Q: What chemical problem does a binder face on this glyoxalase/bleomycin resistance protein/dioxygenase superfamily protein from Bacillota?

A: The site mixes strands and loops, with acidic and basic side chains close to oily ones. A binder must cover the nonpolar patches while giving partners to the polar groups it buries. All structures and outcomes here are computed, not measured.

Q: Here is the target: MENQIGFEGFIQIAIVVDDIGKAAETWANLFGVPVPEIRVQLPSHNPDLTYRGQPAYYGLKLAVIRAGGFVIELHEPDERPSTFREFLDKHGNGVHHLGFQVGERRDAVVGELEKMGYAMRTIGYYPGSSWTIVDSEDDLGVNLNIKPRA

And here is the starting nanobody, numbered sequentially like the target: QVKLEESGGGSVQTGGSLRLTCAASGRTKGIAMMGWFRQAPGKEREFVSGIGSDGITTGYADSVKGRFTISRDNAKNTVDLQMNSLKPEDTAIYYCAATFWEFPSWKEENFDYWGQGTQVTVSS

Backbone model:
């Protein structure tokens, strides 16, 4: 049995912050780029979004700084349970996950990680793809986000 | 996965009216902003109108203000664009678009899901 997961690309760093307005301005000013728009996910009963095996219900603010094919994501969670709120409560501001593109091997990669004992903390979907947060921070120092495509 | 289907397009004379409908199907819970864009022959696609999840927050391109009205029915997962006082310049393919995020702007890049479009032709 192979225990290697392999990936096609390292495409994302996601950072949780307690004040996304301040963080987005600071990042933009430091790198001389336009301040990114802050988008908002309102809480909803979306059956395609889970947190620790249960349907998730939380609000989230997100800002994206693009660097070619790579992105830096800033996340500010609301007070409801989520992978981002859990992180912020436990660690404060910090890098939540690294994002990897694995192509068509997404199910195989997730399956191998589950066999290794990692839980899938959050699973969500968007056009043509998905995102899966692997609960790896205790072993790897950071969580992983496994995506078929960016 | 969300699928968007436009209907209601067609041909009308200058001054006429049309009502476009966009129906969302599939995994529609949590859709935040929905809107209409259009693309005339030889031109870039442009924003026409948008509506937020509350059904109240709306935006309109300057060229359509006062003539077009957007409305939303969250129970039916539809968005309508009532187009009155149509002009030849309104001739275009009209596209429905949707996103799960509330943005402060209606930029094309903010929308993740797109319909195939419906043709509107306004003759002199």
């Amino acid at each position: 049995m192979e225990n290697q997961i392999g990936f096609e690309g390292f495409i994302q760093i996601a950072i949780v912050v307690d004040d996304i307005g301040k963080a987005a301005e600071t990042w933009a000013n430091l790198f001389g780029v336009p301040v990114p728009e802050i988008r908002v996910q309102l809480p909803s009963h979306n059956p395609d979004l889970t947190y620790r095996g249960q349907p998730a219900y939380y609000g989230l603010k997100l800002a994206v700084i693009r660097a070619g094919g790579f992105v830096i994501e800033l996340h500010e969670p609301d007070e409801r349970p989520s992978t981002f709120r859990e992180f912020l409560d436990k660690h404060g501001n910090g890098v939540h996950h690294l994002g990897f593109q694995v192509g068509e091997r997404r199910d195989a990669v997730v399956g191998e990680l589950e066999k290794m004992g990692y839980a899938m903390r959050t699973i969500g979907y968007y056009p043509g793809s998905s995102w899966t947060i692997v609960d790896s921070e205790d072993d790897l120092g950071v969580n992983l986000n496994i995506k078929p495509r960016a | 996965q969300v699928k968007l289907e436009e209907s209601g397009g067609g041909s009308v004379q200058t001054g006429g009216s049309l009502r476009l409908t966009c129906a969302a199907s599939g995994r529609t819970k949590g859709i935040a902003m929905m809107g209409w864009f259009r693309q005339a022959p030889g031109k870039e696609r442009e924003f026409v109108s948008g509506i937020g999840s509350d059904g109240i927050t709306t935006g309109y391109a300057d060229s359509v203000k006062g003539r077009f009205t957007i409305s939303r029915d969250n129970a039916k997962n539809t968005v309508d664009l009532q187009m009155n006082s149509l002009k030849p310049e309104d001739t275009a393919i009209y596209y429905c678009a949707a996103t799960f995020w509330e943005f402060p702007s209606w930029k094309e890049e903010n929308f993740d899901y797109w319909g195939q479009g419906t043709q509107v032709t306004v003759s002199s």

How do they meet?

A: Mostly through the binder's CDR3 loop. Its W101 lies against target R39, V40, Q41, L60 and L62, its E102 makes a backbone-to-backbone hydrogen bond with target V40, and several later residues gather around target E37. In CDR1, R27 forms a salt bridge with target D48, and K29 rests on target H45.

Q: What happens with G to S at position 30 in CDR1, plus F to Q at position 100 and D to L at position 112 in CDR3?

A: Predicted binding is far weaker, and no reliable pose emerges. The original residues only graze the target: G30 at S44, F100 at V40 and Q41, and D112 at P127. They may matter for the shape of the binder's loops, but the three effects cannot be separated.

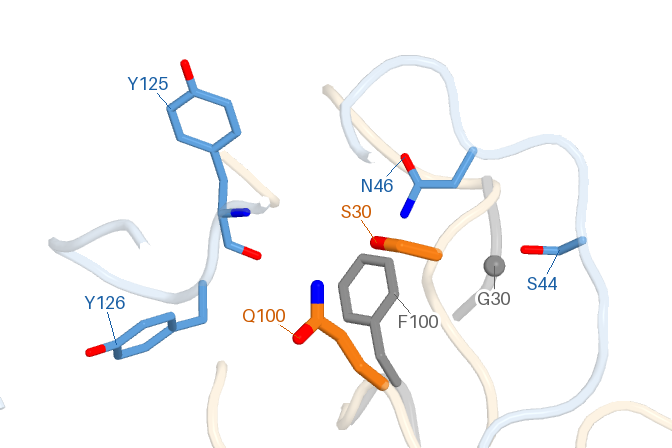
F to Q at position 100 and G to S at position 30, overlaid on the earlier pose near target S44, N46, Y125 and Y126, with old side chains gray, new ones orange and target residues blue. Only one of the repeated predictions is pictured each time, with dashes for its possible hydrogen bonds; some don't hold up in repeat predictions, and the text doesn't count them.

Q: And P to I at position 104, in CDR3?

A: The modelled interface deteriorates sharply. Binder P104 rests against target E37, whereas the isoleucine variant has no dependable pose. Both side chains are nonpolar, so the likely loss is proline's ring, which restricts the backbone and may hold the loop in shape.

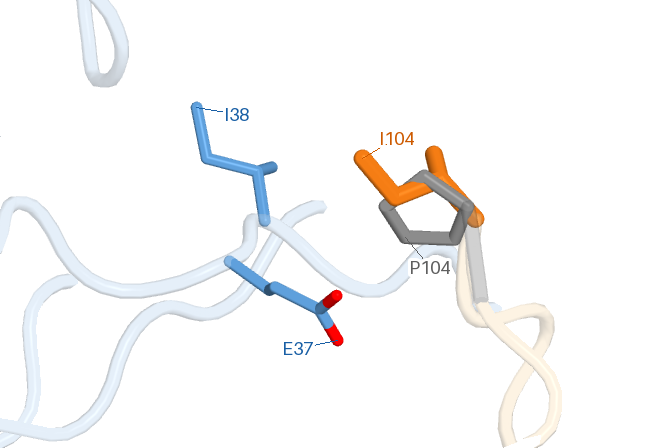
P to I at position 104, overlaid on the earlier pose beside target E37 and I38.

Q: What about E to Y at position 102 with F to W at position 103, both in CDR3?

A: This variant ranks higher and becomes the running best. Y102 keeps the backbone bond to target V40 and adds contact with target L42. W103 covers target E37 as well as R39, where phenylalanine reached only R39, and binder R27 gains a hydrogen bond to target N46. The broader tryptophan ring plausibly suits those long charged side chains, though neither substitution is isolated.

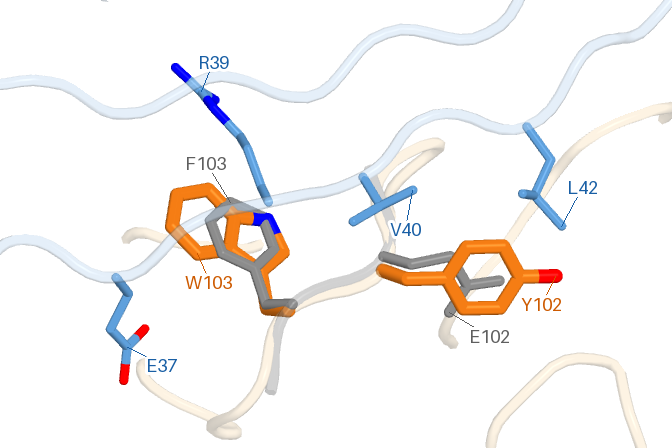
E to Y at position 102 and F to W at position 103, with target E37, R39, V40 and L42.

Q: How does R to S at position 27 in CDR1 fare, together with D to L at position 112?

A: It is predicted to bind much worse, with no trustworthy pose. Binder R27 has a hydrogen bond to target N46, contact with P47 and the salt bridge to D48. Serine lacks both the reach and the charge, which may explain the loss, although removing D112 from its spot near target P127 could contribute.

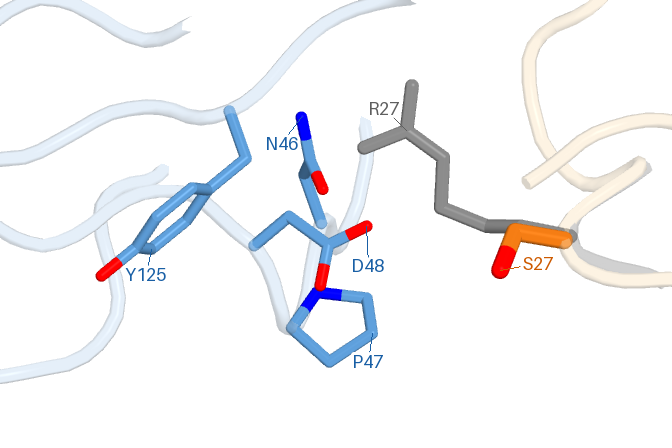
R to S at position 27, overlaid on the earlier pose near target N46, P47, D48 and Y125.

Q: Take W to Q at position 101 and P to V at position 104.

A: The modelled interaction gets far weaker, and the binder cannot be placed with confidence. Glutamine has nothing like the flat surface that W101 spreads over target R39, V40, Q41 and L62. Valine also removes the proline beside target E37. Since replacing that proline alone is already damaging, the tryptophan's share is uncertain.

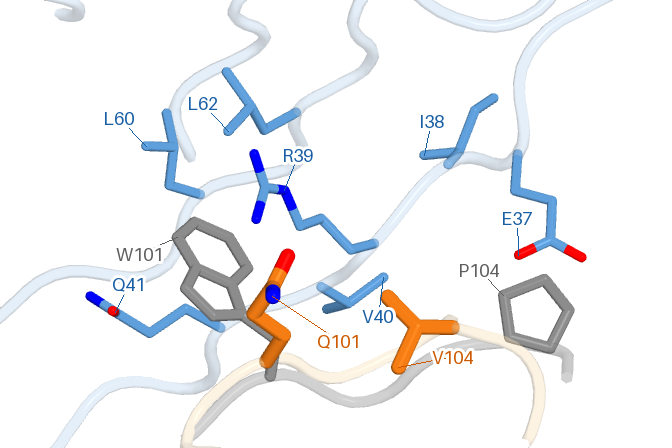
W to Q at position 101 and P to V at position 104, overlaid on the earlier pose by target E37 to Q41, L60 and L62.

Q: What of R to D at position 27 with D to S at position 112?

A: The variant ranks lower. Neither new residue holds a steady contact, so arginine's links to target N46, P47 and D48 disappear, and binder V2 and F100 settle against target P127. An aspartate would be expected to repel target D48, but position 112 again changes alongside it.

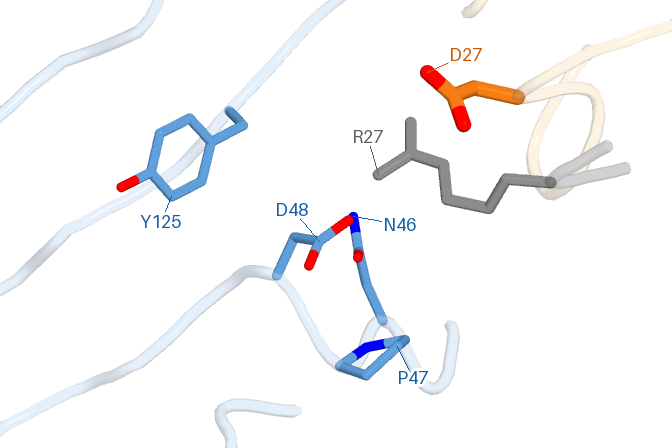
R to D at position 27, with target N46, P47, D48 and Y125.

Q: And K to F at position 29, in CDR1?

A: Predicted binding is stronger, making this the running best. By this stage K29 has no stable contact, while phenylalanine lies along the target loop at S44, H45, N46 and P47. A rigid ring probably covers that surface better than a flexible, charged chain. Binder V2 and F100 also meet target P127, and binder Y113 hydrogen-bonds to its backbone.

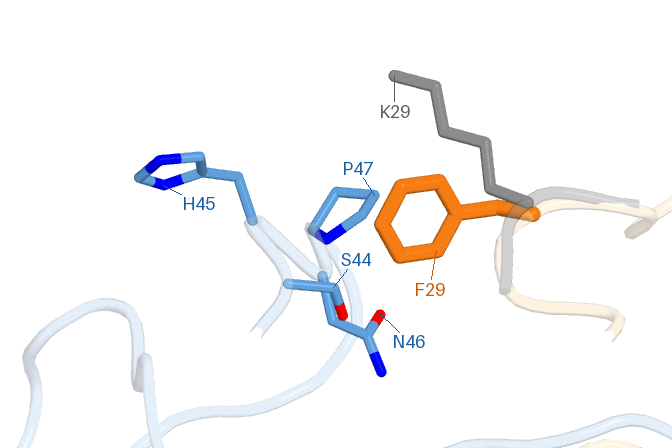
K to F at position 29 beside target S44, H45, N46 and P47, with the old binder overlaid on the new pose.

Q: What comes of F to I at position 100 with Y to E at position 102?

A: The modelled interface improves, and both substitutions are carried forward. I100 gives up contact with target P127 and only brushes target V40. The restored E102 keeps the backbone bond to target V40 and still touches L42, so neither needs a ring. Binder Q1 replaces V2 against target P127, while Y113 loses its hydrogen bond and K107 its packing on target E37. These contacts do not explain the gain.

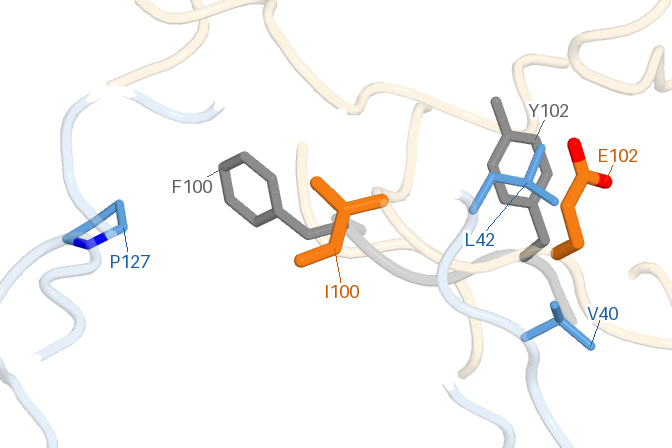
Y to E at position 102 and F to I at position 100, with target V40, L42 and P127.

Q: How about N to H at position 110 and F to Y at position 111, in CDR3?

A: Predicted binding is essentially unchanged, so the running best stays. Histidine hydrogen-bonds to target E37, which the asparagine now scarcely reaches. Neither ring at position 111 has a steady target contact.

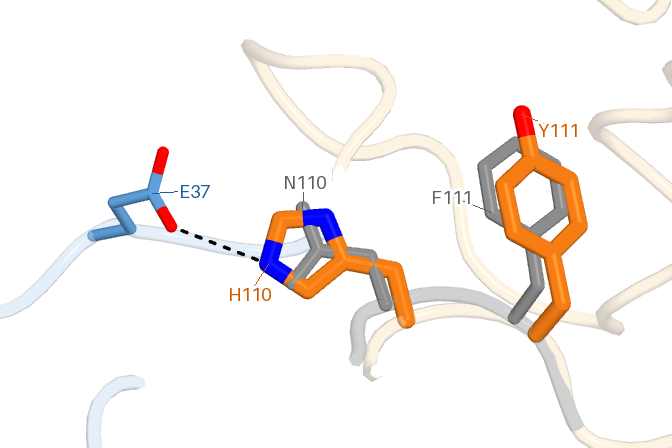
N to H at position 110 and F to Y at position 111, with target E37.

Q: Consider S to V at position 53 in CDR2, with W to Y at position 103 and K to N at position 107 in CDR3.

A: This combination is predicted to bind worse. V53 sits more fully against target L42 than serine does. Y103 touches and hydrogen-bonds to target R39 but no longer covers E37, and N107 cannot make lysine's salt bridge to that glutamate. The loosened hold on target E37 is a plausible cause, with no single substitution to blame.

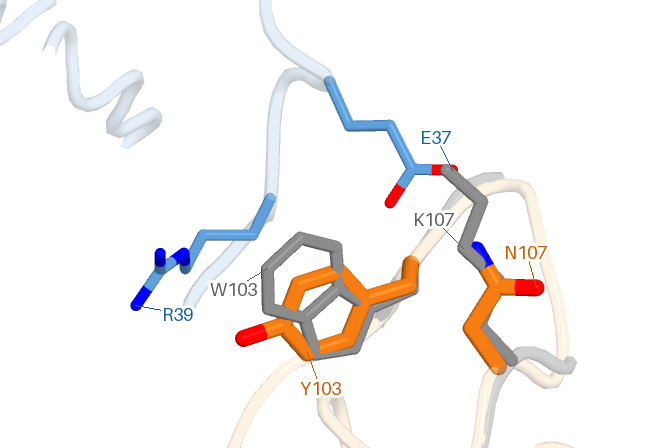
W to Y at position 103 and K to N at position 107, with target E37 and R39.

Q: What does F to L at position 29 do?

A: The modelled interaction gets weaker. Binder F29 lies against target N46 and P47, whereas leucine just skims target H45, and binder Q1 loses target P127. Being nonpolar is apparently not enough here, and the ring's size and flatness seem to count.

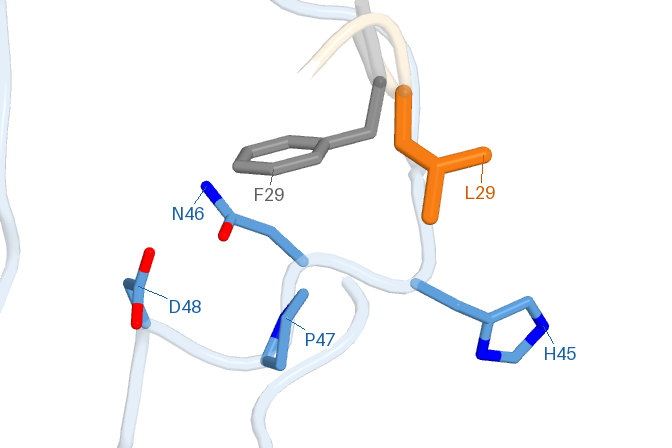
F to L at position 29, with target H45, N46, P47 and D48.

Q: And I to T at position 56 in CDR2, with N to H at position 110 and F to Y at position 111?

A: It ranks about level with the running best and is not kept. Positions 56 and 111 make no steady target contact before or after. H110 again bonds to target E37, and binder Q1 leaves target P127.

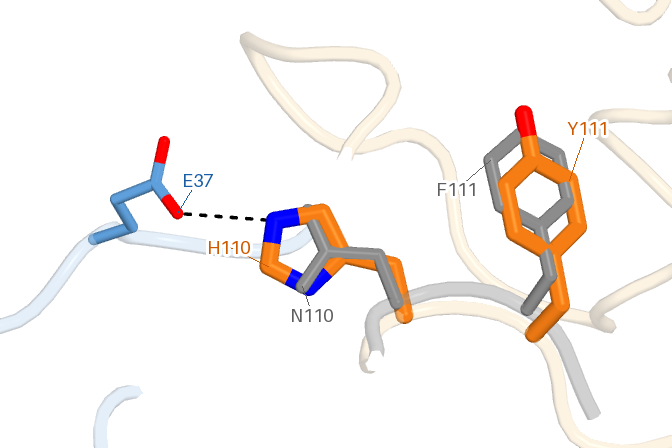
N to H at position 110 and F to Y at position 111, shown with target E37.

Q: What about P to T at position 104 with K to R at position 107?

A: Predicted binding is much weaker. Yet T104 hydrogen-bonds to target E37 through both side chain and backbone, binder S105 adds a backbone bond to it, and R107 preserves the salt bridge. The contacts do not account for the drop. Losing proline's rigidity would fit all three replacements at position 104, although the arginine may play a part.

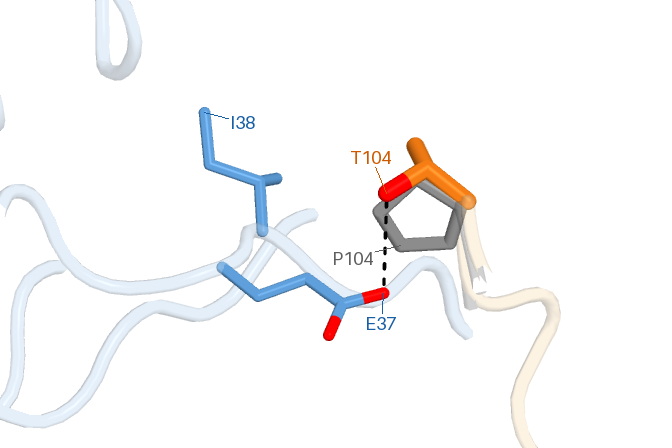
P to T at position 104, with target E37 and I38.

Q: What does N to H at position 110 do by itself?

A: The modelled interface is about as good as before, and the running best stands. A faint contact with target E37 becomes a hydrogen bond. That glutamate already has binder partners, so another may add little.

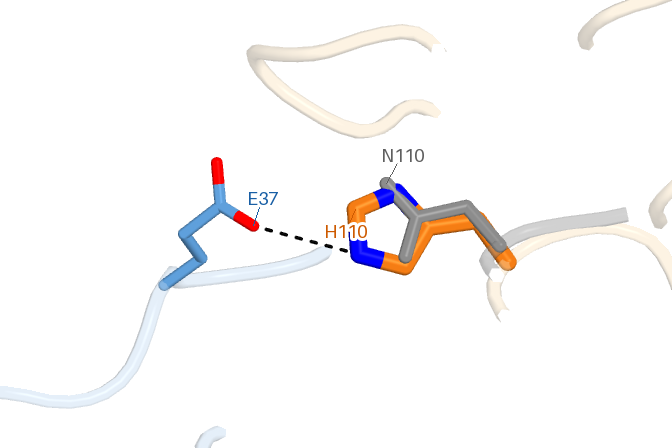
N to H at position 110, beside target E37.

Q: And G to R at position 52 in CDR2, with I to D at position 100 and N to H at position 110?

A: This variant is predicted to bind better and becomes the running best. Position 52 has no steady target contact either way, and D100 only grazes target V40, as isoleucine does. H110 bonds to target E37, and binder R27 gains contact with target P127. Histidine alone makes little difference, so the gain presumably involves R52 or D100, perhaps through loop shape or charge. Their contacts leave it unexplained.

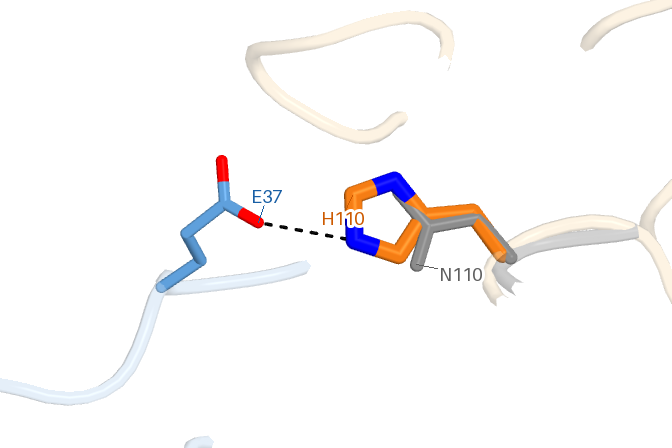
N to H at position 110, with target E37.

Q: Which design is best overall?

A: That last variant, which ranks far higher than the start and has a confidently predicted interface. It differs from the start at binder F29, R52, D100, W103 and H110.

Its sequence is: QVKLEESGGGSVQTGGSLRLTCAASGRTFGIAMMGWFRQAPGKEREFVSGIRSDGITTGYADSVKGRFTISRDNAKNTVDLQMNSLKPEDTAIYYCAATDWEWPSWKEEHFDYWGQGTQVTVSS

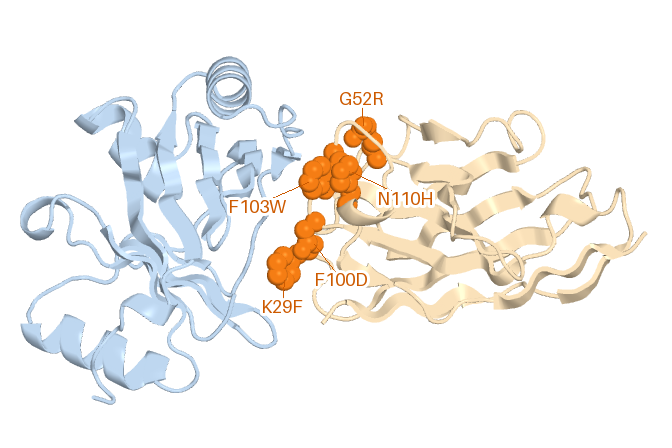
The whole final complex, with the target pale blue, the binder pale orange and side chains that differ from the start as orange spheres.

Q: So what does this target want from a binder?

A: In CDR3, the predictions favor a broad W101 across target R39, V40, Q41 and L62, a backbone at position 102 that pairs with target V40, and a large ring at 103 over target E37 and R39. They favor proline at 104, with S105 and a positive K107 serving target E37. Histidine at 110 adds a bond but no clear benefit alone.

In CDR1, they favor an aromatic ring at 29 against target N46 and P47, and a long, positive R27, which in the final design reaches target D48, P127 and the backbone of Y125.

They disfavor replacing binder P104, even when new hydrogen bonds appear, and putting leucine or lysine at 29. Variants that replace binder R27, W101, K107 or D112 also rank lower, although those substitutions never occur alone.